Biochemist: The target is a bacterial PqqD family protein, with this sequence: MSKIYRNPDVMWREEDESREQANAALEKGENAEDIGTSLLFSDGMMVTLNVLGTEIWKMCDGREVDEIVAELLTQFDVEADVLKNDVAGFLEELAEKGFIHYEE

The starting nanobody, numbered sequentially along its chain, is: QVQLQESGGGLVQPGGSLRLSCAASGSASRFNLMGWYRQAPGKQRELVAAIYSDGETDYADSVKGRFTISRDNAKNTVYLQMNSLKPEDTAVYYCTAAGMFYAEHYWGQGTQVTVSS

Predicted starting complex, target first:
């Protein structure tokens, strides 16, 4: 299976106050998907990720898709089959936008 | 670009029913959250109902037991079945969708629901 890497030219930062706000909402059972917790910038394109997207982005460190999914299942209460398809789609989008790449 | 298109609004008598639909177009993205907010004249926009990709739902207290939200993920479409309608349900109803991994949020143009004798 392909290993997933953040492209080295991507500028990014995680927002500490927003991360704290998102985590507090999740502990209360409230929605946090509107809260941007990281900002990615590359080649004039900028995207804002929520907490789940940020965690996946951070795990693009040479891991394979199945390893990312397994770690998310330890942190979030989500259905495994649904999560795997959604993560794969997200990674494809990040690759198309130039934020990550795959190596065999 | 992502566009949300509502349909199914209209005029109905108290105690009647309506079914709202909202289809998303122009996106390859999967949405975690799809839902409905409403705004009556002179009032703040308020949550009506939300549904997540795993089927979990949230409802405003004022509509519990009367409204049912559902979604068809294959069609990127969310529905709101509104039963036992009351005059206080009169509002513009807005469809909304939020990304699963992106902090992005989309809104429809709104559809008018009027409950009147």
């Amino acid at each position: 299976m392909s290993k997933i890497y953040r492209n080295p030219d991507v500028m990014w930062r995680e927002e500490d106050e927003s991360r704290e706000q998102a985590n507090a909402a999740l502990e209360k059972g409230e929605n946090a998907e509107d809260i941007g917790t990281s900002l990615l910038f590359s080649d004039g394109m900028m995207v804002t990720l929520n907490v789940l997207g940020t965690e996946i982005w951070k795990m693009c460190d040479g891991r394979e898709v199945d390893e990312i999914v397994a770690e998310l299942l330890t942190q979030f209460d989500v259905e495994a089959d649904v999560l795997k398809n959604d993560v794969a789609g997200f990674l494809e989008e990040l690759a198309e936008k130039g934020f990550i790449h795959y190596e065999e | 670009q992502v566009q949300l298109q509502e349909s199914g609004g209209g005029l109905v008598q108290p105690g009647g029913s309506l079914r709202l639909s909202c289809a998303a177009s122009g996106s390859a993205s999967r949405f975690n959250l799809m839902g409905w907010y409403r705004q009556a004249p002179g009032k703040q926009r308020e949550l009506v109902a939300a549904i997540y990709s795993d089927g979990e739902t949230d409802y405003a207290d004022s509509v519990k037991g009367r409204f049912t939200i559902s979604r068809d993920n294959a069609k990127n479409t969310v529905y709101l079945q509104m039963n036992s309608l009351k005059p206080e349900d009169t509002a513009v109803y807005y469809c909304t969708a939020a990304g699963m991994f992106y902090a992005e949020h989309y809104w429809g143009q709104g559809t008018q629901v009027t409950v009147s004798s």

Structural biologist: Every structure and effect here is a prediction, and none rests on binding measurements.

Biochemist: What does Y52R/F101M do?

Structural biologist: Binder Y52, in CDR2, rests against target N31 and hydrogen-bonds to it. F101, in CDR3, pairs backbones with target N50 and nestles among the helical residues L52, G53, I56, D86, V87 and F90. Predicted binding is about unchanged, so the start remains the running best. Methionine reaches the same partners, while arginine keeps the hydrogen bond and adds a salt bridge to target E33.

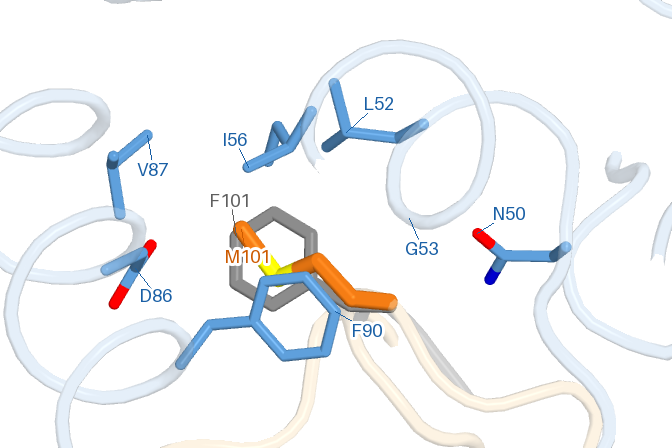
F101M beside target N50, L52, I56 and F90, with the old side chain gray, the new one orange and target residues blue. Here and below, any dashes link polar atoms that lie close in one sampled model; the text follows the consensus of the predictions, so the two can differ.

Biochemist: And R30I/L33F/Y102G/A103S?

Structural biologist: In CDR1, R30 forms a salt bridge with target D86, and L33 grazes target E33. In CDR3, Y102 covers target V47, L49 and F90 and hydrogen-bonds to E93, while A103 pairs backbones with target T48 and touches N50. The variant is predicted to bind more weakly, with no reliable placement. Losing the tyrosine ring is a plausible cause, though any of the swaps could contribute.

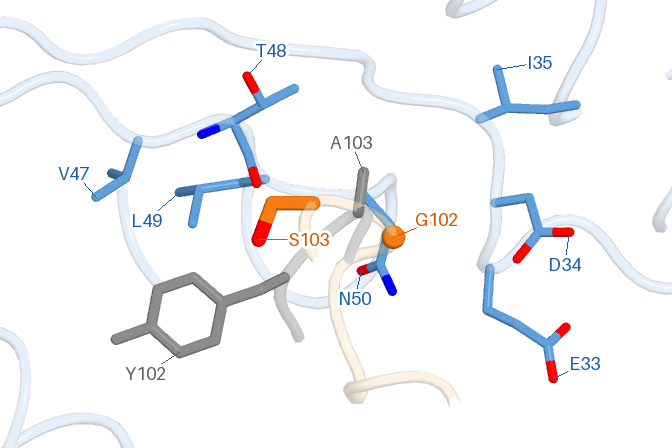
A103S and Y102G, laid onto the earlier design's pose, near target V47, T48, L49 and N50.

Biochemist: What about Y52F/F101K?

Structural biologist: These replace the tyrosine bonded to target N31 and the ring lodged between the target's helices. The prediction is weaker binding, and the pose is uncertain. Phenylalanine lacks the hydrogen-bonding hydroxyl, and lysine would bring a charge into a largely nonpolar pocket, so either could be costly.

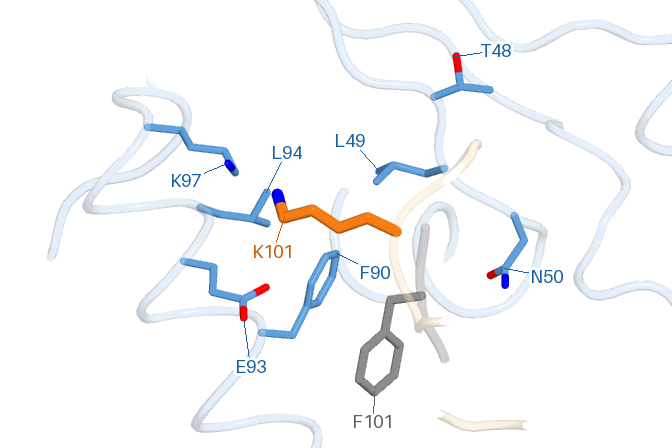
F101K, laid onto the earlier design's pose, near target L49, N50, F90 and E93.

Biochemist: How does R30H/Y52L/F101Y/Y102R fare?

Structural biologist: The original residues supply the bridge to target D86, the bond to N31, the pocket filling and the cover over V47 and L49. This design is expected to bind more weakly, and no dependable arrangement emerges. A hydroxyl in the pocket or a charge over the nonpolar strand may be unwelcome, but their effects can't be separated.

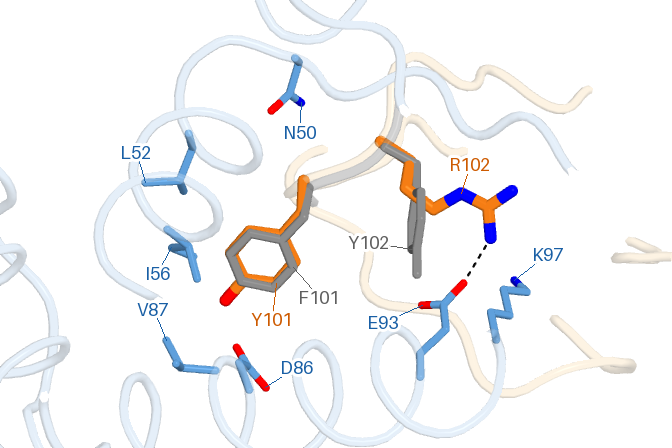
F101Y and Y102R with target N50, I56, D86, E93 and K97.

Biochemist: What happens with F101M alone?

Structural biologist: The phenylalanine is again the one seated against target I56, V87 and F90. With methionine, the nanobody is predicted to bind more weakly and lacks a trustworthy pose. Since Y52R/F101M comes out level with the start, I infer that R52 compensates, perhaps through its bridge to target E33.

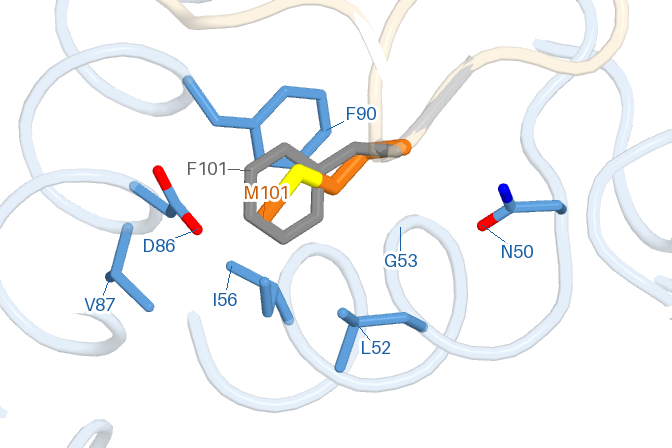
F101M with target N50, L52, I56, V87 and F90.

Biochemist: And N32S/Y52R/A98L/F101M?

Structural biologist: Binder N32, in CDR1, hydrogen-bonds to target E33, and A98, in CDR3, only skims E33 and D34. Y52 and F101 meet target N31 and the pocket as before. The combination is predicted to bind far more tightly and becomes the running best.

S32 lies against target E33, R52 bridges to it, and L98 leans on both E33 and D34. M101 occupies the pocket without reaching V87. Binder R30 gains contact with target G89, while H105 loses its bond to D34. Comparison with Y52R/F101M points to N32S, A98L or both, probably through a closer fit around the target's acidic loop.

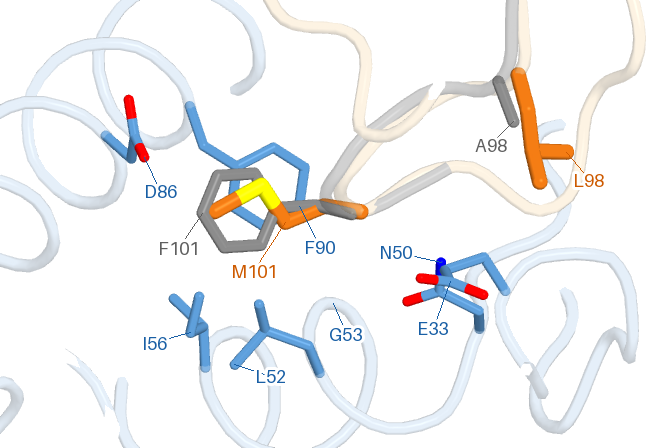
F101M and A98L with target E33, N50, I56 and F90.

Biochemist: What does M100K/H105Y do on that background?

Structural biologist: Both are in CDR3. M100 touches target D86 and hydrogen-bonds through its backbone to N50, whereas H105 now has no lasting partner. Tighter binding is predicted, and this becomes the running best.

K100 keeps the methionine's contacts and adds a salt bridge to target D86, and Y105 settles against D34. Binder R30 lets go of D86 and G89, while S27 and A28 bond to target E93, with A28 also meeting G89. Lysine seems well suited, offering a long nonpolar stem and a positive tip, though tyrosine may share the credit.

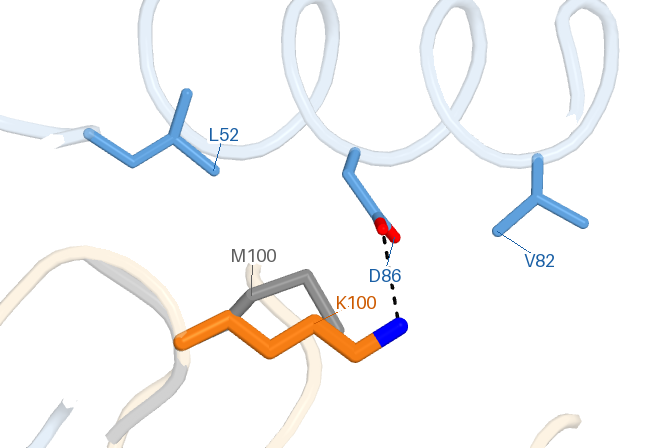
M100K with target L52, V82 and D86.

Biochemist: How about S27D/S29N/Y102I/Y105R?

Structural biologist: The two CDR1 serines and Y102 all hydrogen-bond to target E93. Y102 also covers V47, L49 and F90, and Y105 touches D34. This step is predicted to bind more weakly. D27, N29 and R105 find no stable partners, and I102 touches only target V47 and E93. Binder A28 disengages too, although R30 meets target E93 and S32 bonds to E33. Dismantling the bonds around E93 probably hurts, and aspartate may repel that glutamate.

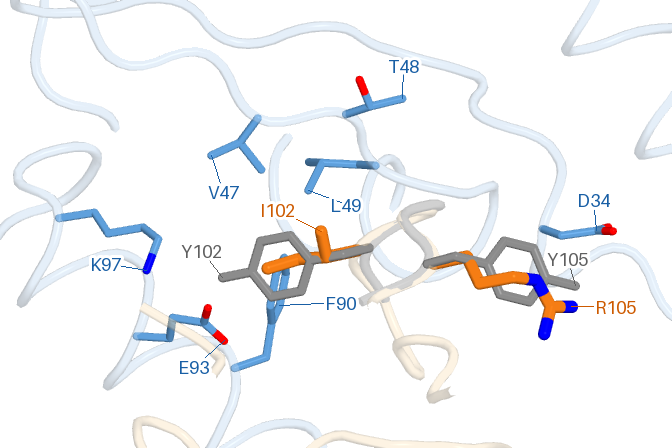
Y102I and Y105R with target D34, V47, L49, F90 and E93.

Biochemist: And G99A/M101F/Y102S/Y105R?

Structural biologist: G99, in CDR3, brushes target E33 and N50. M101 fills the pocket, Y102 spans from the target's strand to E93, and Y105 lies on D34. The variant is expected to bind far more weakly. A99 hardly meets N50, F101 regains V87, and binder R30 bridges to D86 again. But S102 touches only L49, R105 has no steady partner, and A103 loses contact with N50. I suspect the missing tyrosines, without being able to isolate either.

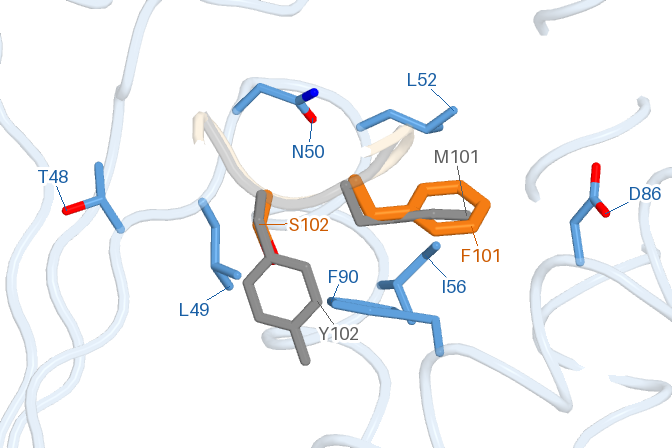
M101F and Y102S with target L49, N50, I56 and F90.

Biochemist: What does M34T change?

Structural biologist: Binder M34, in CDR1, makes no sustained contact with the target. Predicted binding stays about the same, and the swap isn't kept. Threonine makes none either, which probably explains the indifference.

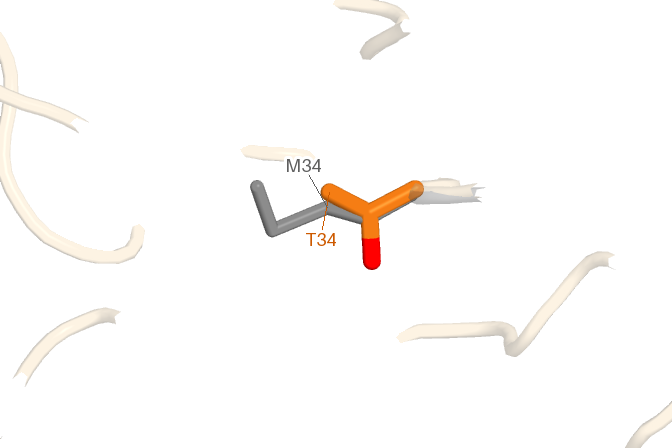
M34T, with no target residue close enough to draw.

Biochemist: What about S29F/L98W/K100E/E104Y?

Structural biologist: S29 bonds to target E93, L98 rests on E33 and D34, and K100 bridges to D86. E104, in CDR3, only grazes target M46, V47 and T48. The design is predicted to bind far more weakly, with no convincing pose. Glutamate at 100 would face a like charge on D86, and the new rings may crowd the interface, but no single swap can be blamed.

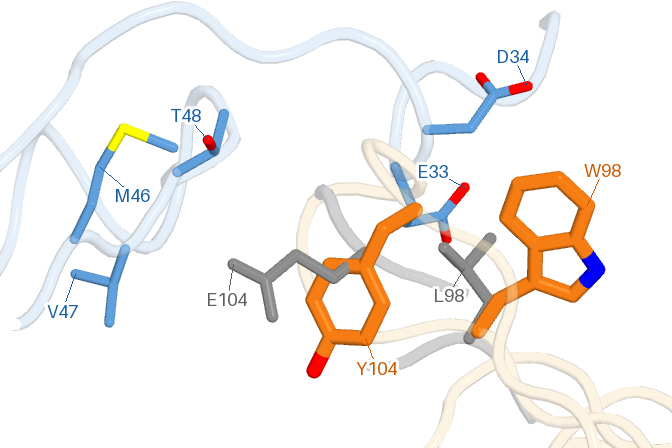
E104Y and L98W, laid onto the earlier design's pose, near target E33, D34, M46, V47 and T48.

Biochemist: And R52L/L98H/M101F/E104V?

Structural biologist: Binder R52 touches target N31 and bridges to E33, L98 sits on that same loop, M101 is in the pocket, and E104 skims the strand. Here the prediction is much weaker binding, and the placement is unreliable. Leucine can't form the salt bridge, which may matter, though the other swaps cloud that reading.

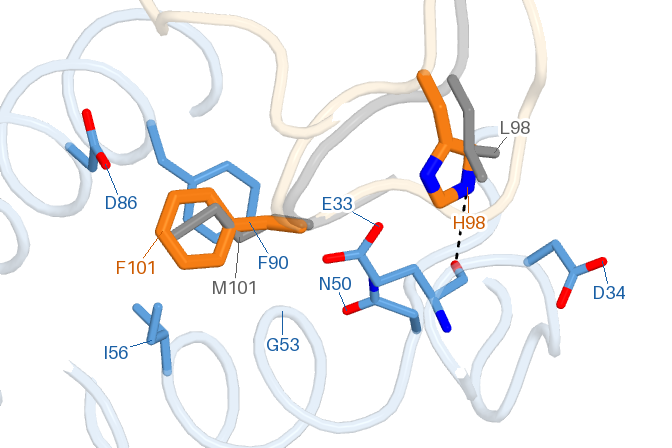
M101F and L98H with target E33, D34, N50, I56 and F90.

Biochemist: What does E104L do by itself?

Structural biologist: The glutamate has only glancing contact with target M46, V47 and T48. With leucine, the nanobody is predicted to bind far more weakly, and no credible pose appears. The contacts don't explain this. E104 might support the shape of CDR3, and losing it could also contribute to the results with E104Y and E104V.

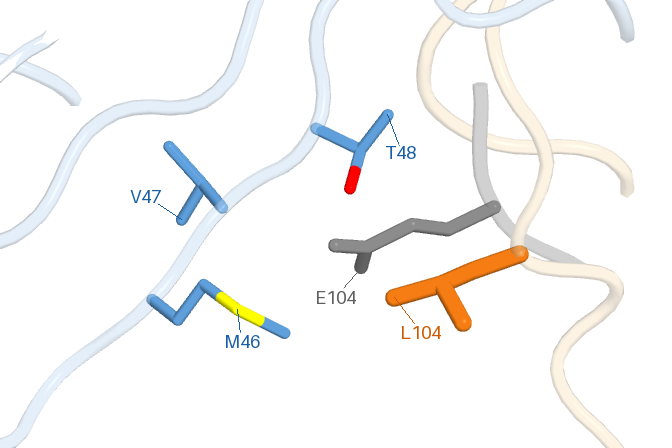
E104L, laid onto the earlier design's pose, beside target M46, V47 and T48.

Biochemist: How does A28T fare?

Structural biologist: A28, in CDR1, touches target G89 and bonds through its backbone to E93. Predicted binding is essentially level, so alanine stays. Threonine instead hydrogen-bonds to the G89 backbone and touches target E92, apparently an even trade.

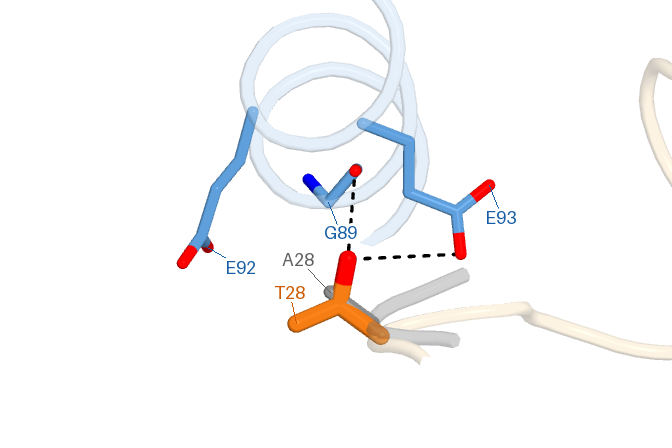
A28T with target G89, E92 and E93.

Biochemist: And S29K/R30N?

Structural biologist: S29 holds target E93 through both backbone and side chain, while R30 now only brushes D86. The pair is expected to bind more weakly. K29 keeps the backbone bond and bridges to target E92, and N30 skims the helix. Binder A103 gains target I35, but S27 and A28 lose their hold. The new salt bridge seemingly doesn't repay the disrupted bonding to E93.

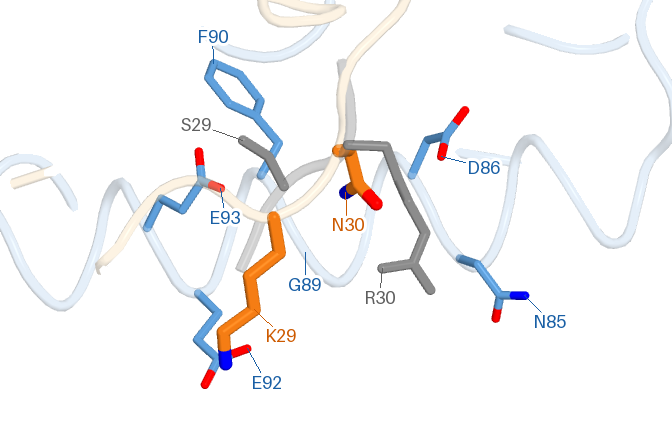
S29K and R30N with target D86, G89, F90, E92 and E93.

Biochemist: What about R30G?

Structural biologist: That removes the arginine whose only contact is a light one with target D86. The result is predicted to bind more tightly and becomes the running best. Glycine has no steady contact itself, but binder S29 now reaches target F90 and Y102 presses against E93, although S27 loses its bond. With K100 already serving D86, the arginine may be dispensable, and glycine's flexibility may let CDR1 settle against the helix.

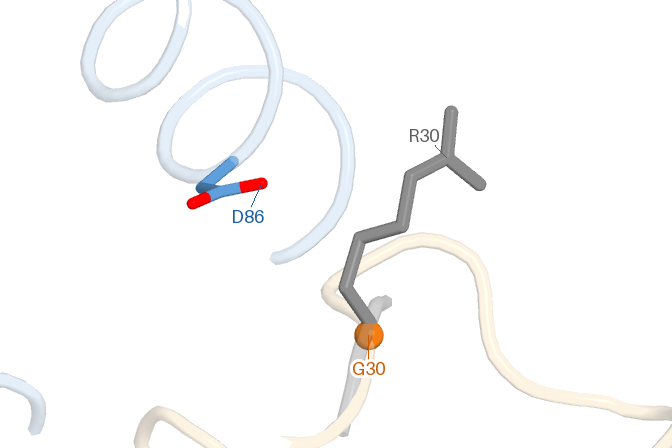
R30G beside target D86.

Biochemist: What does L33M/D54S do?

Structural biologist: Neither binder L33, in CDR1, nor D54, in CDR2, touches the target consistently. The predictions show little change in binding, and the running best stands. Both replacements also stay clear, which may be why. Binder Y105 gains a hydrogen bond to target D34, with no evident benefit.

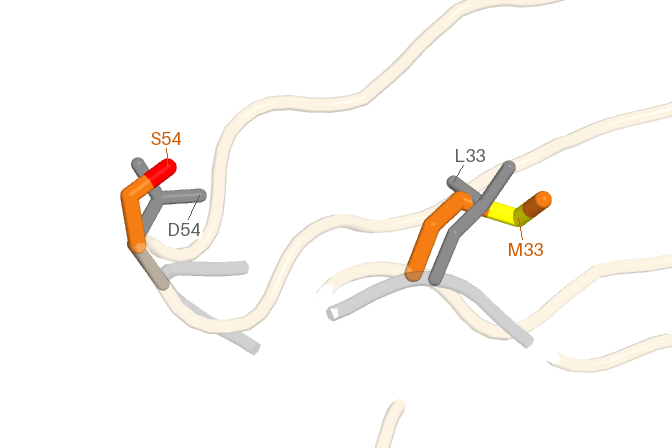
L33M and D54S, with no target residue close enough to draw.

Biochemist: And A28L/R52Y/M101F/Y102I?

Structural biologist: A28 meets target G89 and E93, R52 holds N31 and E33, and M101 fills the pocket. Y102 now covers V47, L49, F90, E93 and K97, and bonds to E93. This variant is predicted to bind far more weakly. Binder L28 and Y52 have no stable contacts, and S29 detaches. I102 loses L49, K97 and the hydrogen bond, while F101 adds V87. Loosening at both the target's loop and its helix is the likely cost.

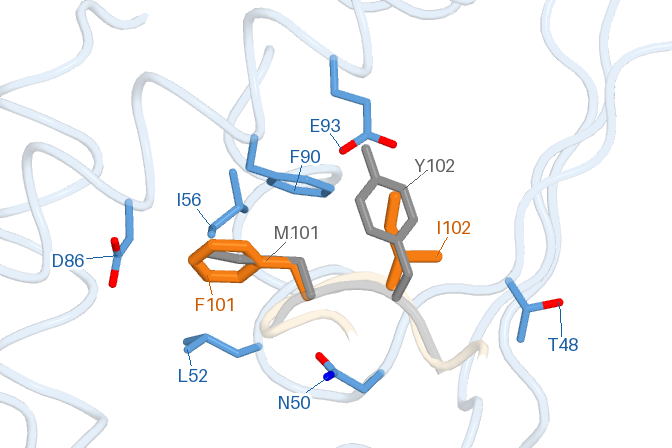
M101F and Y102I with target N50, I56, F90 and E93.

Biochemist: What happens with S32T/K100Y?

Structural biologist: S32 lies against target E33, and K100 touches D86, bridges to it and bonds to N50. Much weaker binding is predicted. T32 still meets E33, and Y100 keeps the backbone bond and the contact with D86, but the salt bridge is gone. Binder R52 also loses its bond to target N31, while S27 regains E93. The lost charge is my main suspect, though threonine may contribute.

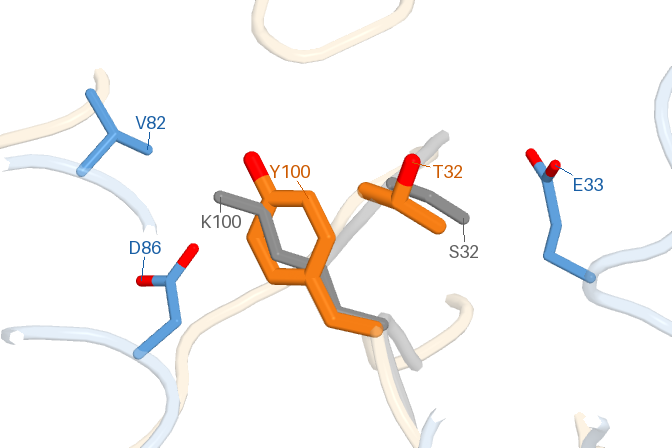
K100Y and S32T with target E33, V82 and D86.

Biochemist: Which design comes out best overall?

Structural biologist: The one carrying R30G/N32S/Y52R/A98L/M100K/F101M/H105Y. It is predicted to bind far more tightly than the start, and its modelled interface is confident. Its sequence is: QVQLQESGGGLVQPGGSLRLSCAASGSASGFSLMGWYRQAPGKQRELVAAIRSDGETDYADSVKGRFTISRDNAKNTVYLQMNSLKPEDTAVYYCTALGKMYAEYYWGQGTQVTVSS

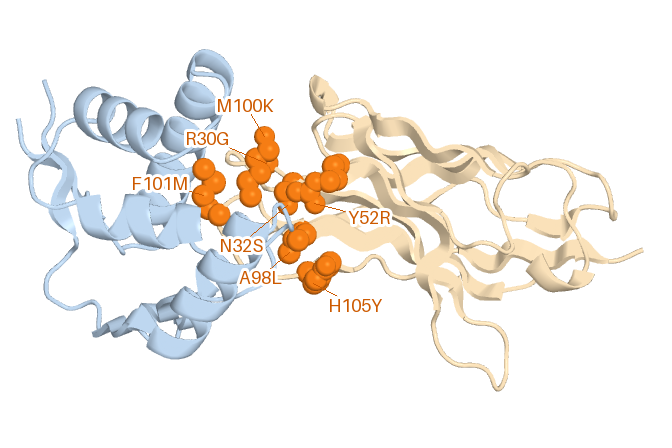
The whole final complex, with the target pale blue, the binder pale orange and side chains that differ from the start as orange spheres.

Biochemist: So what does this target want from a binder?

Structural biologist: The predictions favor a CDR3 whose backbone bonds to target T48 and N50, with a nonpolar side chain at 101 in the pocket around I56 and F90. Methionine serves there in combination, though alone it fares worse than phenylalanine. Tyrosine at 102 covers the strand and reaches E93.

Around that core, they favor positive charges facing acids, with binder K100 at target D86 and R52 at E33. Binder S32, L98 and Y105 fit against the acidic loop. Small residues at 28 and 29 hold the helix near E93, helped by glycine at 30.

They argue against putting a charge in the pocket, giving up Y102 or either salt bridge, and placing bulky residues at 28 or 29, although that evidence comes from combined swaps. They also favor keeping E104, whose replacement by leucine alone is predicted to weaken binding greatly despite its slight contact with the target.